Reading a Greasy Helix with a Charged Rim

Some binding sites offer a deep pocket. This one offers the outside of a helix and the edge of a sheet: a stripe of leucines with a little valine beside it, closely bordered by lysines, glutamates, a glutamine and an asparagine. A binder has to cover the grease without stranding the charges around it. The target is a muconolactone isomerase domain-containing protein from Bacteroidota, and the binder is a 75-residue helical minibinder. The structures and the binding effects described here all come from computer predictions, plausible guesses that no experiment has tested.

Target sequence: MKRIFVDISSDLNRVNNLQELLPKQLEAANVMKEQGVLEHVFVKSGGTGAVLIFKDVEEHTVKELVATLPLAPYFGTIAVNLVEKSF

Starting binder sequence: MEEEAERYLRELRLYLEKAREYGMKDIERLIRFLMRMVEKARASGDEEEWEWAVSIVRFAMQFIRNRLREKAEQQ

Predicted starting complex, target first:
Amino acid sequence: MKRIFVDISSDLNRVNNLQELLPKQLEAANVMKEQGVLEHVFVKSGGTGAVLIFKDVEEHTVKELVATLPLAPYFGTIAVNLVEKSF
Amino acid sequence: MEEEAERYLRELRLYLEKAREYGMKDIERLIRFLMRMVEKARASGDEEEWEWAVSIVRFAMQFIRNRLREKAEQQ
């Protein structure tokens, strides 16, 4: 089954208004889950980033969705790959 | 699931009271959002929906506890 694998690097420790942005980030992620397009979120240790797994959505749309996230201005490297779930 | 949900809701209510006492409006909004997520996932009866909700709630509660501790230390 096809998935879009998104690997985000960031340093959330440097976000001065994280108290304001984190709630909005979690709400936005939950909306994407309810829409059926965001399957998994993994948070990297030490606030260094996240891995998002999208399904039933094109890569182009995933890039747009990621850009809408409240924390997106603080993302560093964003890698987006189409992958196949082998098992 | 029912007992676990009640534990999360009870703990979130305690955090909400603290956040209100400190005037932390963004934290209050997050807590209410998390409570709604727990209630919705419990009502759904869907294990995948429950696991999604729990993962967010556990992460967010750690964040909330840290912010409440920092605020208390400013007193």
């Amino acid at each position: 089954m096809k998935r879009i694998f998104v690997d985000i690097s960031s340093d959330l420790n440097r976000v001065n208004n994280l108290q304001e942005l984190l709630p909005k980030q979690l709400e936005a992620a939950n909306v994407m889950k309810e829409q059926g397009v965001l399957e998994h979120v993994f948070v990297k240790s030490g606030g260094t980033g996240a891995v998002l797994i999208f399904k039933d959505v094109e890569e182009h749309t995933v890039k747009e969705l990621v850009a809408t996230l409240p924390l997106a201005p603080y993302f560093g490297t964003i890698a987006v790959n189409l992958v196949e779930k082998s098992f | 699931m029912e007992e676990e949900a009640e534990r999360y809701l009870r703990e979130l209510r305690l955090y909400l009271e603290k956040a209100r006492e400190y005037g932390m409006k963004d934290i209050e909004r997050l807590i209410r959002f998390l409570m709604r997520m727990v209630e919705k996932a419990r009502a759904s009866g869907d294990e995948e929906e429950w696991e999604w909700a729990v993962s967010i709630v556990r992460f967010a509660m750690q964040f909330i506890r840290n912010r409440l501790r920092e605020k208390a230390e400013q007193q």

On the target, Leu18, Leu22 and Leu26 form the greasy stripe, with Val41 and Val43 nearby. Gln19, Lys24, Glu27, Asn30, Lys33 and Glu34 supply the polar rim. The binder answers with its second and third helices. Each step below changes one or two binder residues in the running best, which is replaced only when a variant is predicted to do better.

What does the binder lose if a leucine on its second helix shrinks to alanine? The substitution is L30A, and Leu30 rests against the target's Pro23. The variant is predicted to impair binding, so the starting design stays the running best. The model gives no dependable placement for Ala30; the likely reason is that its small side chain leaves less greasy surface to cover Pro23.

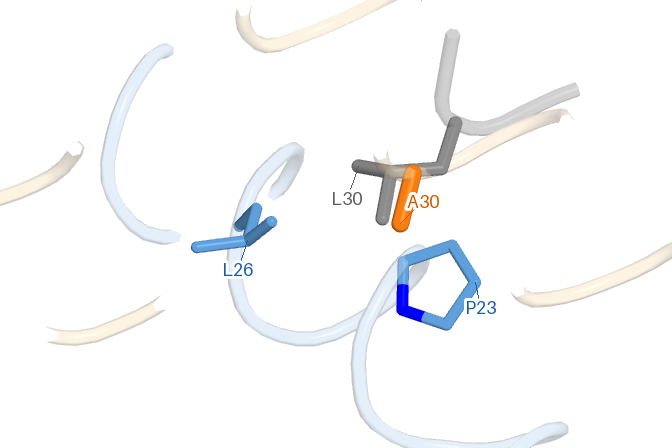
Close-up of L30A, with the old side chain in gray, the new one in orange and the target's Pro23 and Leu26 in blue. Here and below, any dashes link polar atoms that lie close in one sampled model; the description keeps to bonds found in a majority of the models.

Can polar groups take over from a charge and a bare ring? R29N removes an arginine that forms a salt bridge with the target's Glu27, while F63Y adds a hydroxyl to a phenylalanine lying on Leu18, Gln19 and Leu22. Predicted affinity is about level, so neither substitution is carried forward. Asn29 makes no steady contact. Tyr63 keeps Leu18 and Gln19, hydrogen-bonding to the latter, but loses Leu22. The pose also shifts, and Trp52 gives up its hydrogen bond to Asn30. Gains and losses may roughly cancel.

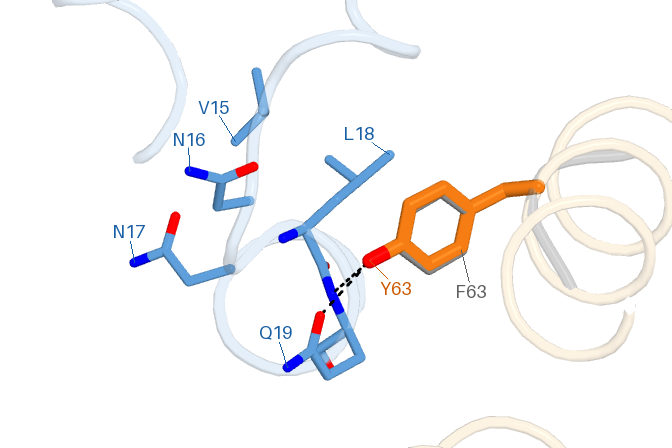
Close-up of F63Y, with the old binder laid onto the new pose and the target's Leu18 and Gln19 among the residues drawn.

How much aromatic surface does the middle of the interface need? F33E replaces a phenylalanine that touches Leu26, Glu27 and Asn30, and F59L trims another that covers Leu22 and Val43. Together they are predicted to destabilize the complex, and the running best is unchanged. Neither new side chain is placed with confidence. A plausible factor is Glu33, which would put a negative charge near the target's Glu27, but the pair cannot be separated.

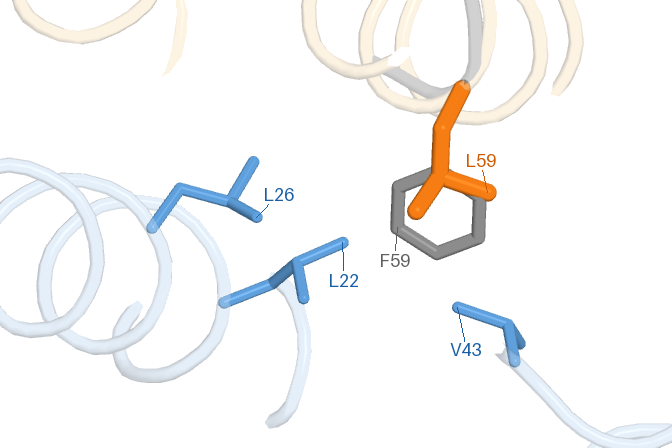
Close-up of F59L, laid onto the earlier design's pose, with the target's Leu22, Leu26 and Val43.

What if the charge at position 29 is reversed? R29E swaps the partner of Glu27 for another acid, and L30T replaces the leucine on Pro23 with a smaller, more polar residue. The double variant is expected to be a weaker binder and is set aside. No reliable contacts can be read for either residue, though two glutamates facing each other should repel, which may contribute.

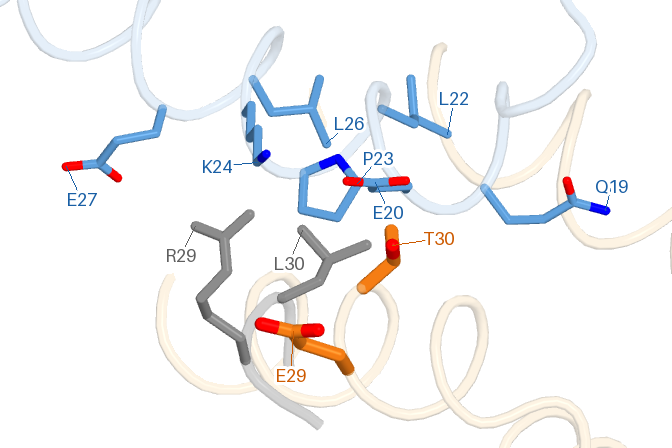
Close-up of L30T and R29E, with the target's Pro23, Lys24 and Glu27 among the residues drawn.

Could a small acid stand in for the large tryptophan on the third helix? W52D removes a side chain that covers Lys33, Leu38, His40 and Val41 and hydrogen-bonds to Asn30. L30I comes with it, reshaping the leucine on Pro23. Binding is predicted to diminish, and the design goes no further. The model cannot settle where the new residues sit; losing the broad ring from a partly greasy patch is the likelier problem, though this pairing does not prove it.

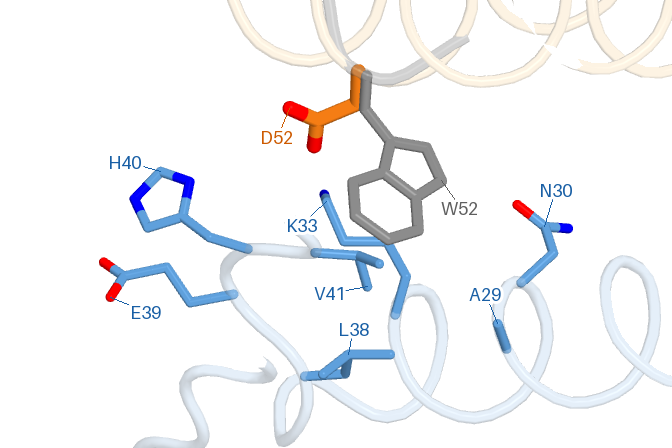
Close-up of W52D, laid onto the earlier design's pose, with the target's Asn30, Lys33, Leu38 and Val41 among the residues drawn.

Does a flexible thioether suit the leucine stripe, and does a neutral amide suit its end? F59M replaces the ring over Leu22 and Val43, while R67Q replaces an arginine that only brushes Leu18 and Gln19. Predicted affinity increases by a large margin, and both substitutions enter the running best. Met59 now sits on Leu26, and Gln67 hydrogen-bonds to Gln19. Elsewhere, Glu48 replaces Glu49 as the salt-bridge partner of Lys33. The amide pairing is an attractive explanation, but the credit cannot be divided.

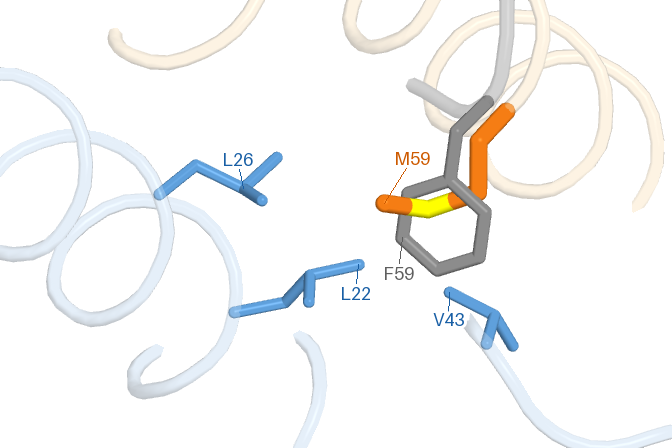
Close-up of F59M, with the target's Leu22, Leu26 and Val43.

Is the charge at position 40 negotiable? K40D turns a lysine that pairs with the target's Glu34 into an acid, and I27L reshapes an isoleucine resting on Gln19. The combination is predicted to impair binding severely, so the running best holds. The predicted pose is too uncertain to give new contacts. Aspartate near Glu34 would replace attraction with repulsion, a probable cause, although I27L may add to it.

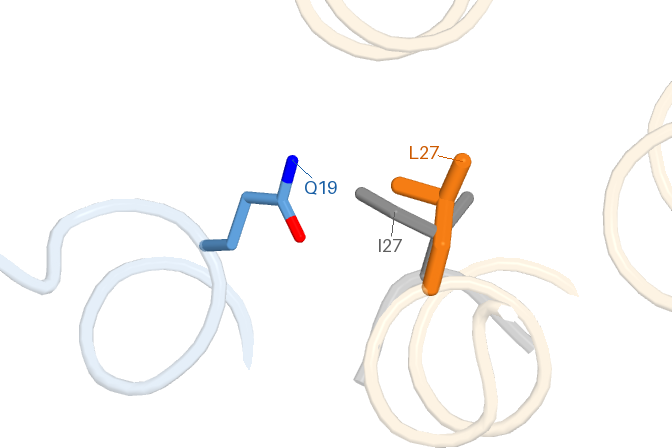
Close-up of I27L, laid onto the earlier design's pose, with the target's Gln19.

Can a residue that never meets the target matter? S44T adds one methyl group near the end of the second helix, where Ser44 has no steady contact. This step is predicted to boost binding, and Thr44 joins the running best. The threonine makes no steady contact either, so the interface does not explain the gain.

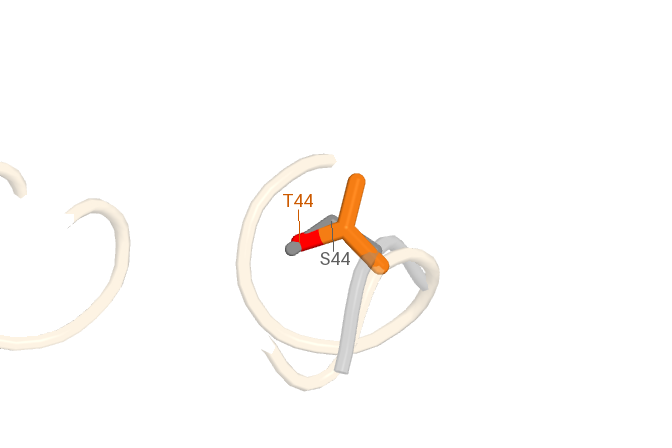
Close-up of S44T, with no target residue close enough to be drawn.

What if position 40 trades its charge for a ring while position 59 becomes small? K40Y removes the partner of Glu34, and M59T shortens the methionine on Leu26. The pair is predicted to destabilize the complex strongly and is dropped. Neither residue gets a trustworthy position. Tyrosine cannot supply lysine's positive charge, and threonine offers less greasy surface than methionine; either could be to blame.

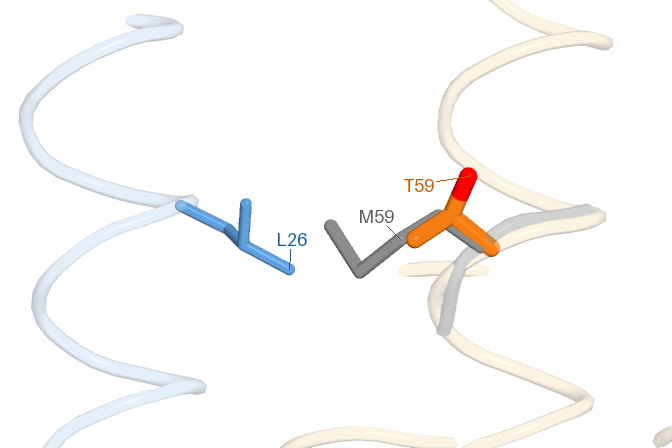
Close-up of M59T, laid onto the earlier design's pose, with the target's Leu26.

Would gentler replacements be tolerated? F33Y keeps the ring over Leu26, Glu27 and Asn30 but adds a hydroxyl, and K40H exchanges the lysine facing Glu34 for histidine. Even so, predicted affinity decreases steeply, leaving the running best in place. The new contacts are unresolved. Histidine is often neutral, so a weakened pairing with Glu34 is one possible reason, but the effect of Tyr33 remains unknown.

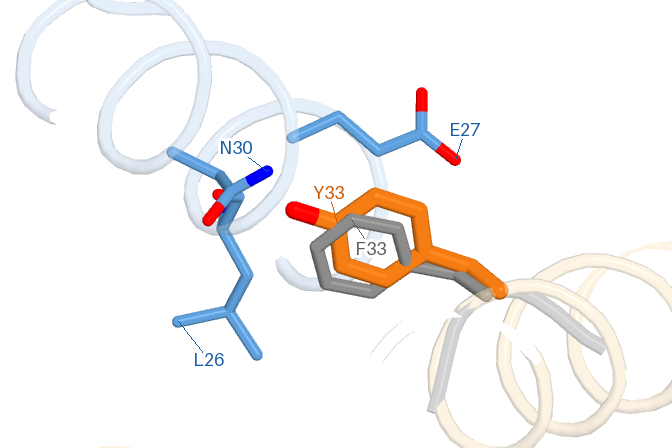
Close-up of F33Y, laid onto the earlier design's pose, with the target's Leu26, Glu27 and Asn30.

Can a smaller aromatic do the tryptophan's job? W52Y keeps a ring where Trp52 covers Lys33, Leu38 and Val41 and hydrogen-bonds to Asn30. It arrives with K40P, which removes the lysine opposite Glu34. The result is expected to be a much weaker binder and is not kept. No firm pose emerges. Proline tends to disrupt helices and carries no side-chain charge, so it may account for much of the loss, leaving Tyr52 hard to judge.

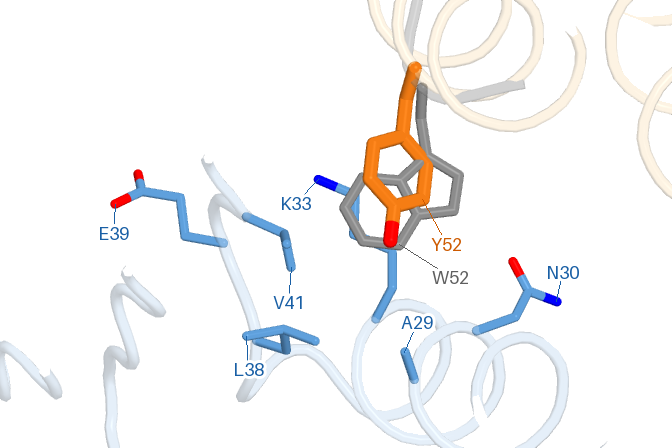
Close-up of W52Y, laid onto the earlier design's pose, with the target's Asn30, Lys33, Leu38 and Val41 among the residues drawn.

At position 63, is greasiness enough without a ring? F63L tests this alone, replacing the phenylalanine on Leu18, Gln19 and Leu22 with a smaller hydrophobic residue. It is predicted to diminish binding greatly, and Phe63 stays. Leu63 has no confident placement, but the loss of the broad aromatic face is a reasonable suspect.

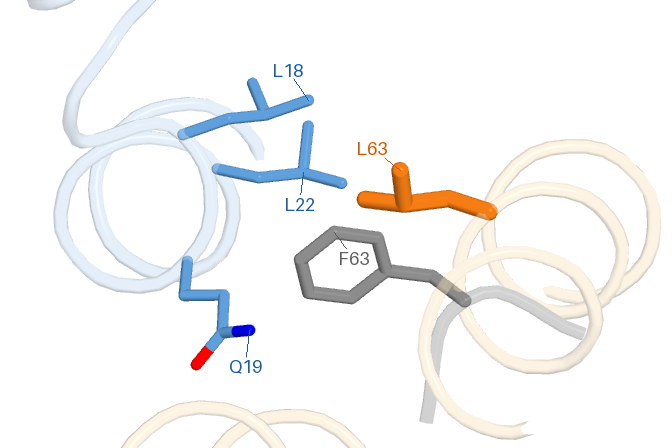
Close-up of F63L, with the target's Leu18, Gln19 and Leu22.

Then would a longer, more flexible side chain fill the same space? F63M puts methionine over the same three target residues, again with nothing else altered. The complex is predicted to be far less stable, so the running best stands. The model commits to no contacts for Met63. Like leucine, methionine is hydrophobic but lacks a ring, which fits the same inference.

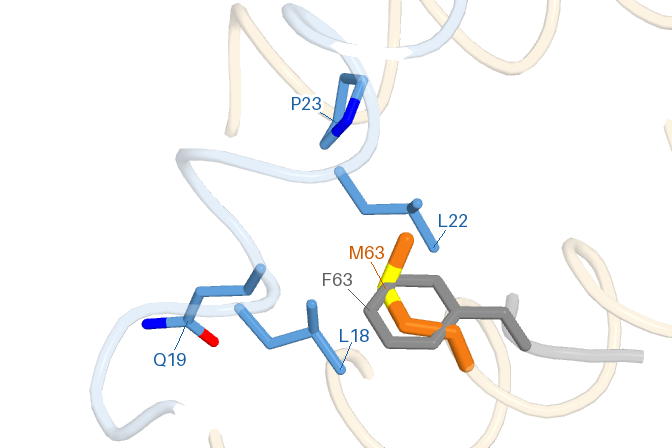
Close-up of F63M, with the target's Leu18, Gln19, Leu22 and Pro23.

Can the aromatic group move along the second helix? L30F places a ring where Leu30 meets Pro23, while F33N takes one away from Leu26, Glu27 and Asn30. Predicted affinity drops sharply, and the exchange is rejected. Where the new side chains would rest is unclear. Polar asparagine is a poor match for Leu26, which may explain part of the loss, but Phe30 is not tested separately.

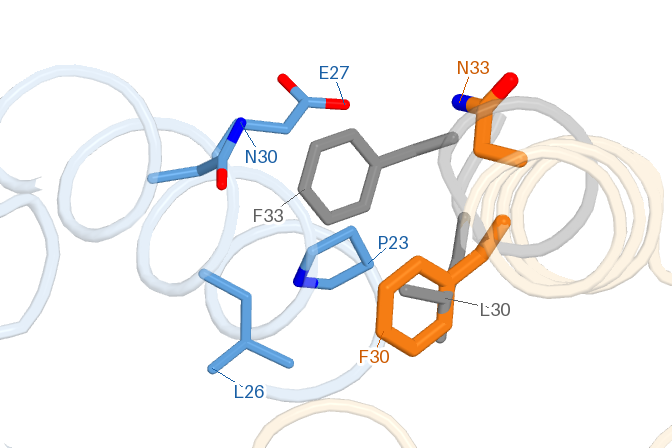
Close-up of L30F and F33N, with the target's Pro23, Leu26, Glu27 and Asn30.

What do two small serines do in place of charged residues? D26S changes an aspartate that touches Gln19 and Glu20, and K40S removes the lysine paired with Glu34. The variant is predicted to impair binding, so both charges remain. Ser26 still reaches Gln19 but not Glu20, while Ser40 has no steady contact. The missing salt bridge to Glu34 is the clearest loss.

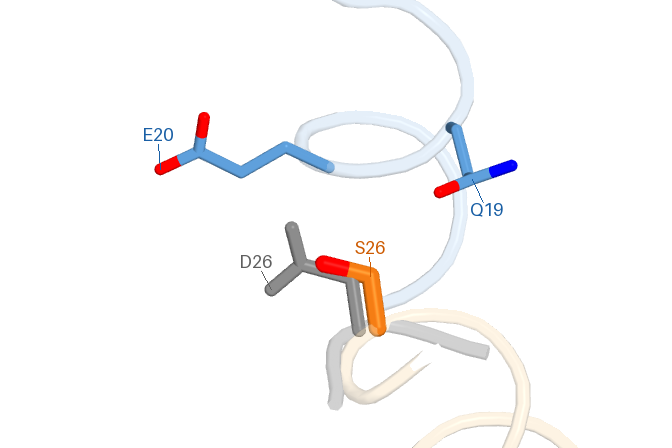
Close-up of D26S, with the target's Gln19 and Glu20.

Can the rim be made greasier? R29Y replaces an arginine that touches Pro23, pairs with Glu27 and sits uncomfortably near Lys24. Q67L replaces the glutamine hydrogen-bonded to Gln19. Together they are expected to yield a weaker binder, and the running best is retained. Tyr29 contacts Pro23 and hydrogen-bonds to Glu27; Leu67 still lies against Gln19 but cannot hydrogen-bond through its side chain. Losing a salt bridge and an amide pairing may outweigh the added grease.

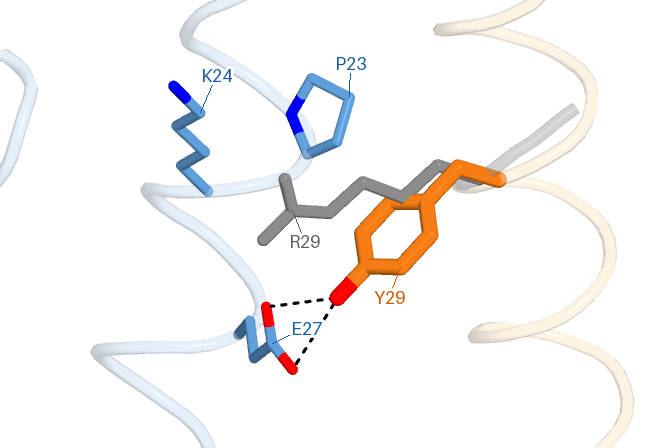
Close-up of R29Y, with the target's Pro23, Lys24 and Glu27.

What does position 52 show when changed by itself? W52L keeps a hydrophobic residue but removes the ring system that covers Lys33, Leu38 and Val41 and the hydrogen bond to Asn30. It is predicted to destabilize the complex markedly, and Trp52 remains. Leu52 has no settled pose. Leucine is smaller and cannot form that side-chain hydrogen bond, so both losses may count.

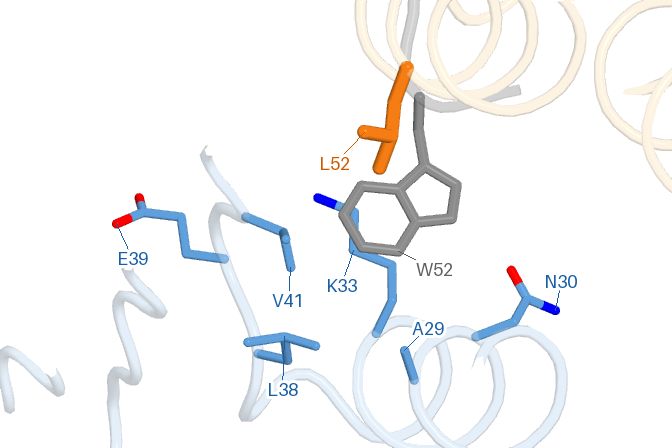
Close-up of W52L, laid onto the earlier design's pose, with the target's Asn30, Lys33, Leu38 and Val41 among the residues drawn.

Are the binder's acids replaceable? D26Q neutralizes the aspartate beside Gln19 and Glu20, and E48I swaps the glutamate paired with Lys33 for a greasy residue. Binding is predicted to weaken greatly, and neither substitution is adopted. Their new contacts cannot be trusted. Isoleucine cannot pair with Lys33, a likely contributor, but the two changes are not separated.

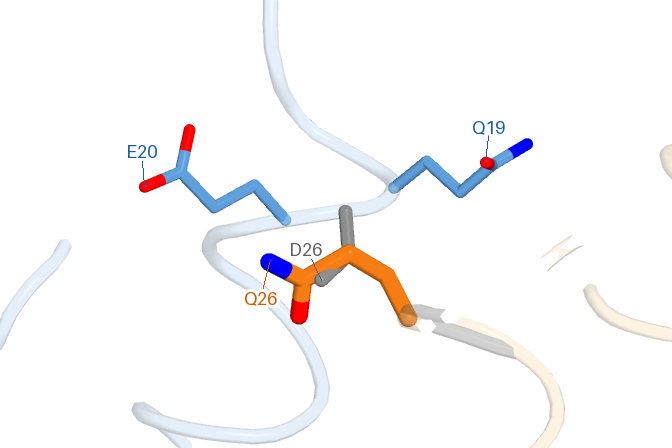
Close-up of D26Q, laid onto the earlier design's pose, with the target's Gln19 and Glu20.

What if the ring and the thioether trade places along the third helix? I56M puts methionine where Ile56 touches Leu26, and M59F returns a phenylalanine to position 59, where Met59 also touches Leu26. The pair is predicted to improve binding and becomes the running best. Met56 keeps Leu26, while Phe59 covers both Leu26 and Val43; Arg29 loses its contact with Pro23. The wider reach of Phe59 may help, though Met56 could share the credit.

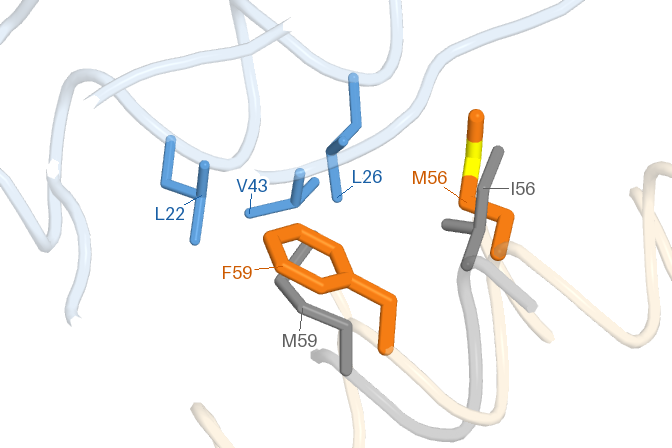
Close-up of M59F and I56M, with the target's Leu22, Leu26 and Val43.

That last variant is the overall best, predicted to bind far more strongly than the start. It differs by S44T, I56M and R67Q, since position 59 has returned to phenylalanine.

Final binder sequence: MEEEAERYLRELRLYLEKAREYGMKDIERLIRFLMRMVEKARATGDEEEWEWAVSMVRFAMQFIRNQLREKAEQQ

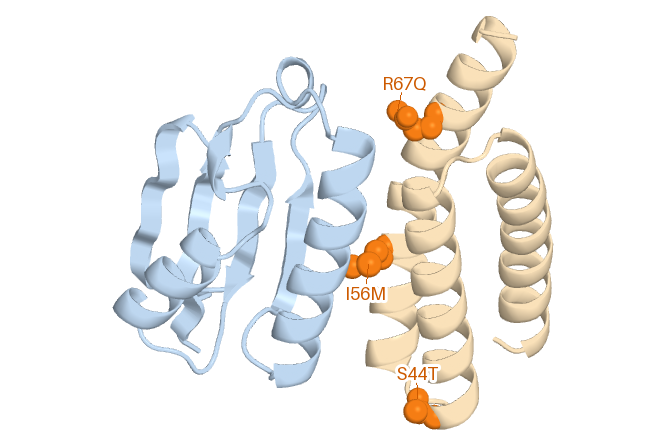
The whole final complex, with the target in pale blue, the binder in pale orange and the side chains that differ from the start shown as orange spheres.

What does this target want from a binder? The predictions favor broad hydrophobic cover over the leucine stripe, above all an aromatic ring at position 63: leucine and methionine each fail there alone, while tyrosine, tested beside R29N, roughly holds level. Trp52 is similarly hard to replace, and Leu30 is favored over alanine against Pro23. Phe33 also looks important, though it was never changed alone. Position 59 accepts methionine or phenylalanine in improving pairs.

Around that core, the predictions favor matched polar partners: Lys40 for Glu34, Glu48 for Lys33, Arg29 for Glu27 and Gln67 for Gln19. Every replacement of Lys40 accompanies a predicted loss, but always with a second substitution, so its own share is uncertain. The things to avoid are trimming the large hydrophobic residues, placing acids opposite Glu27 or Glu34, and trading rim pairings for grease. Thr44 is a reminder that a predicted gain can also come from outside the visible contacts.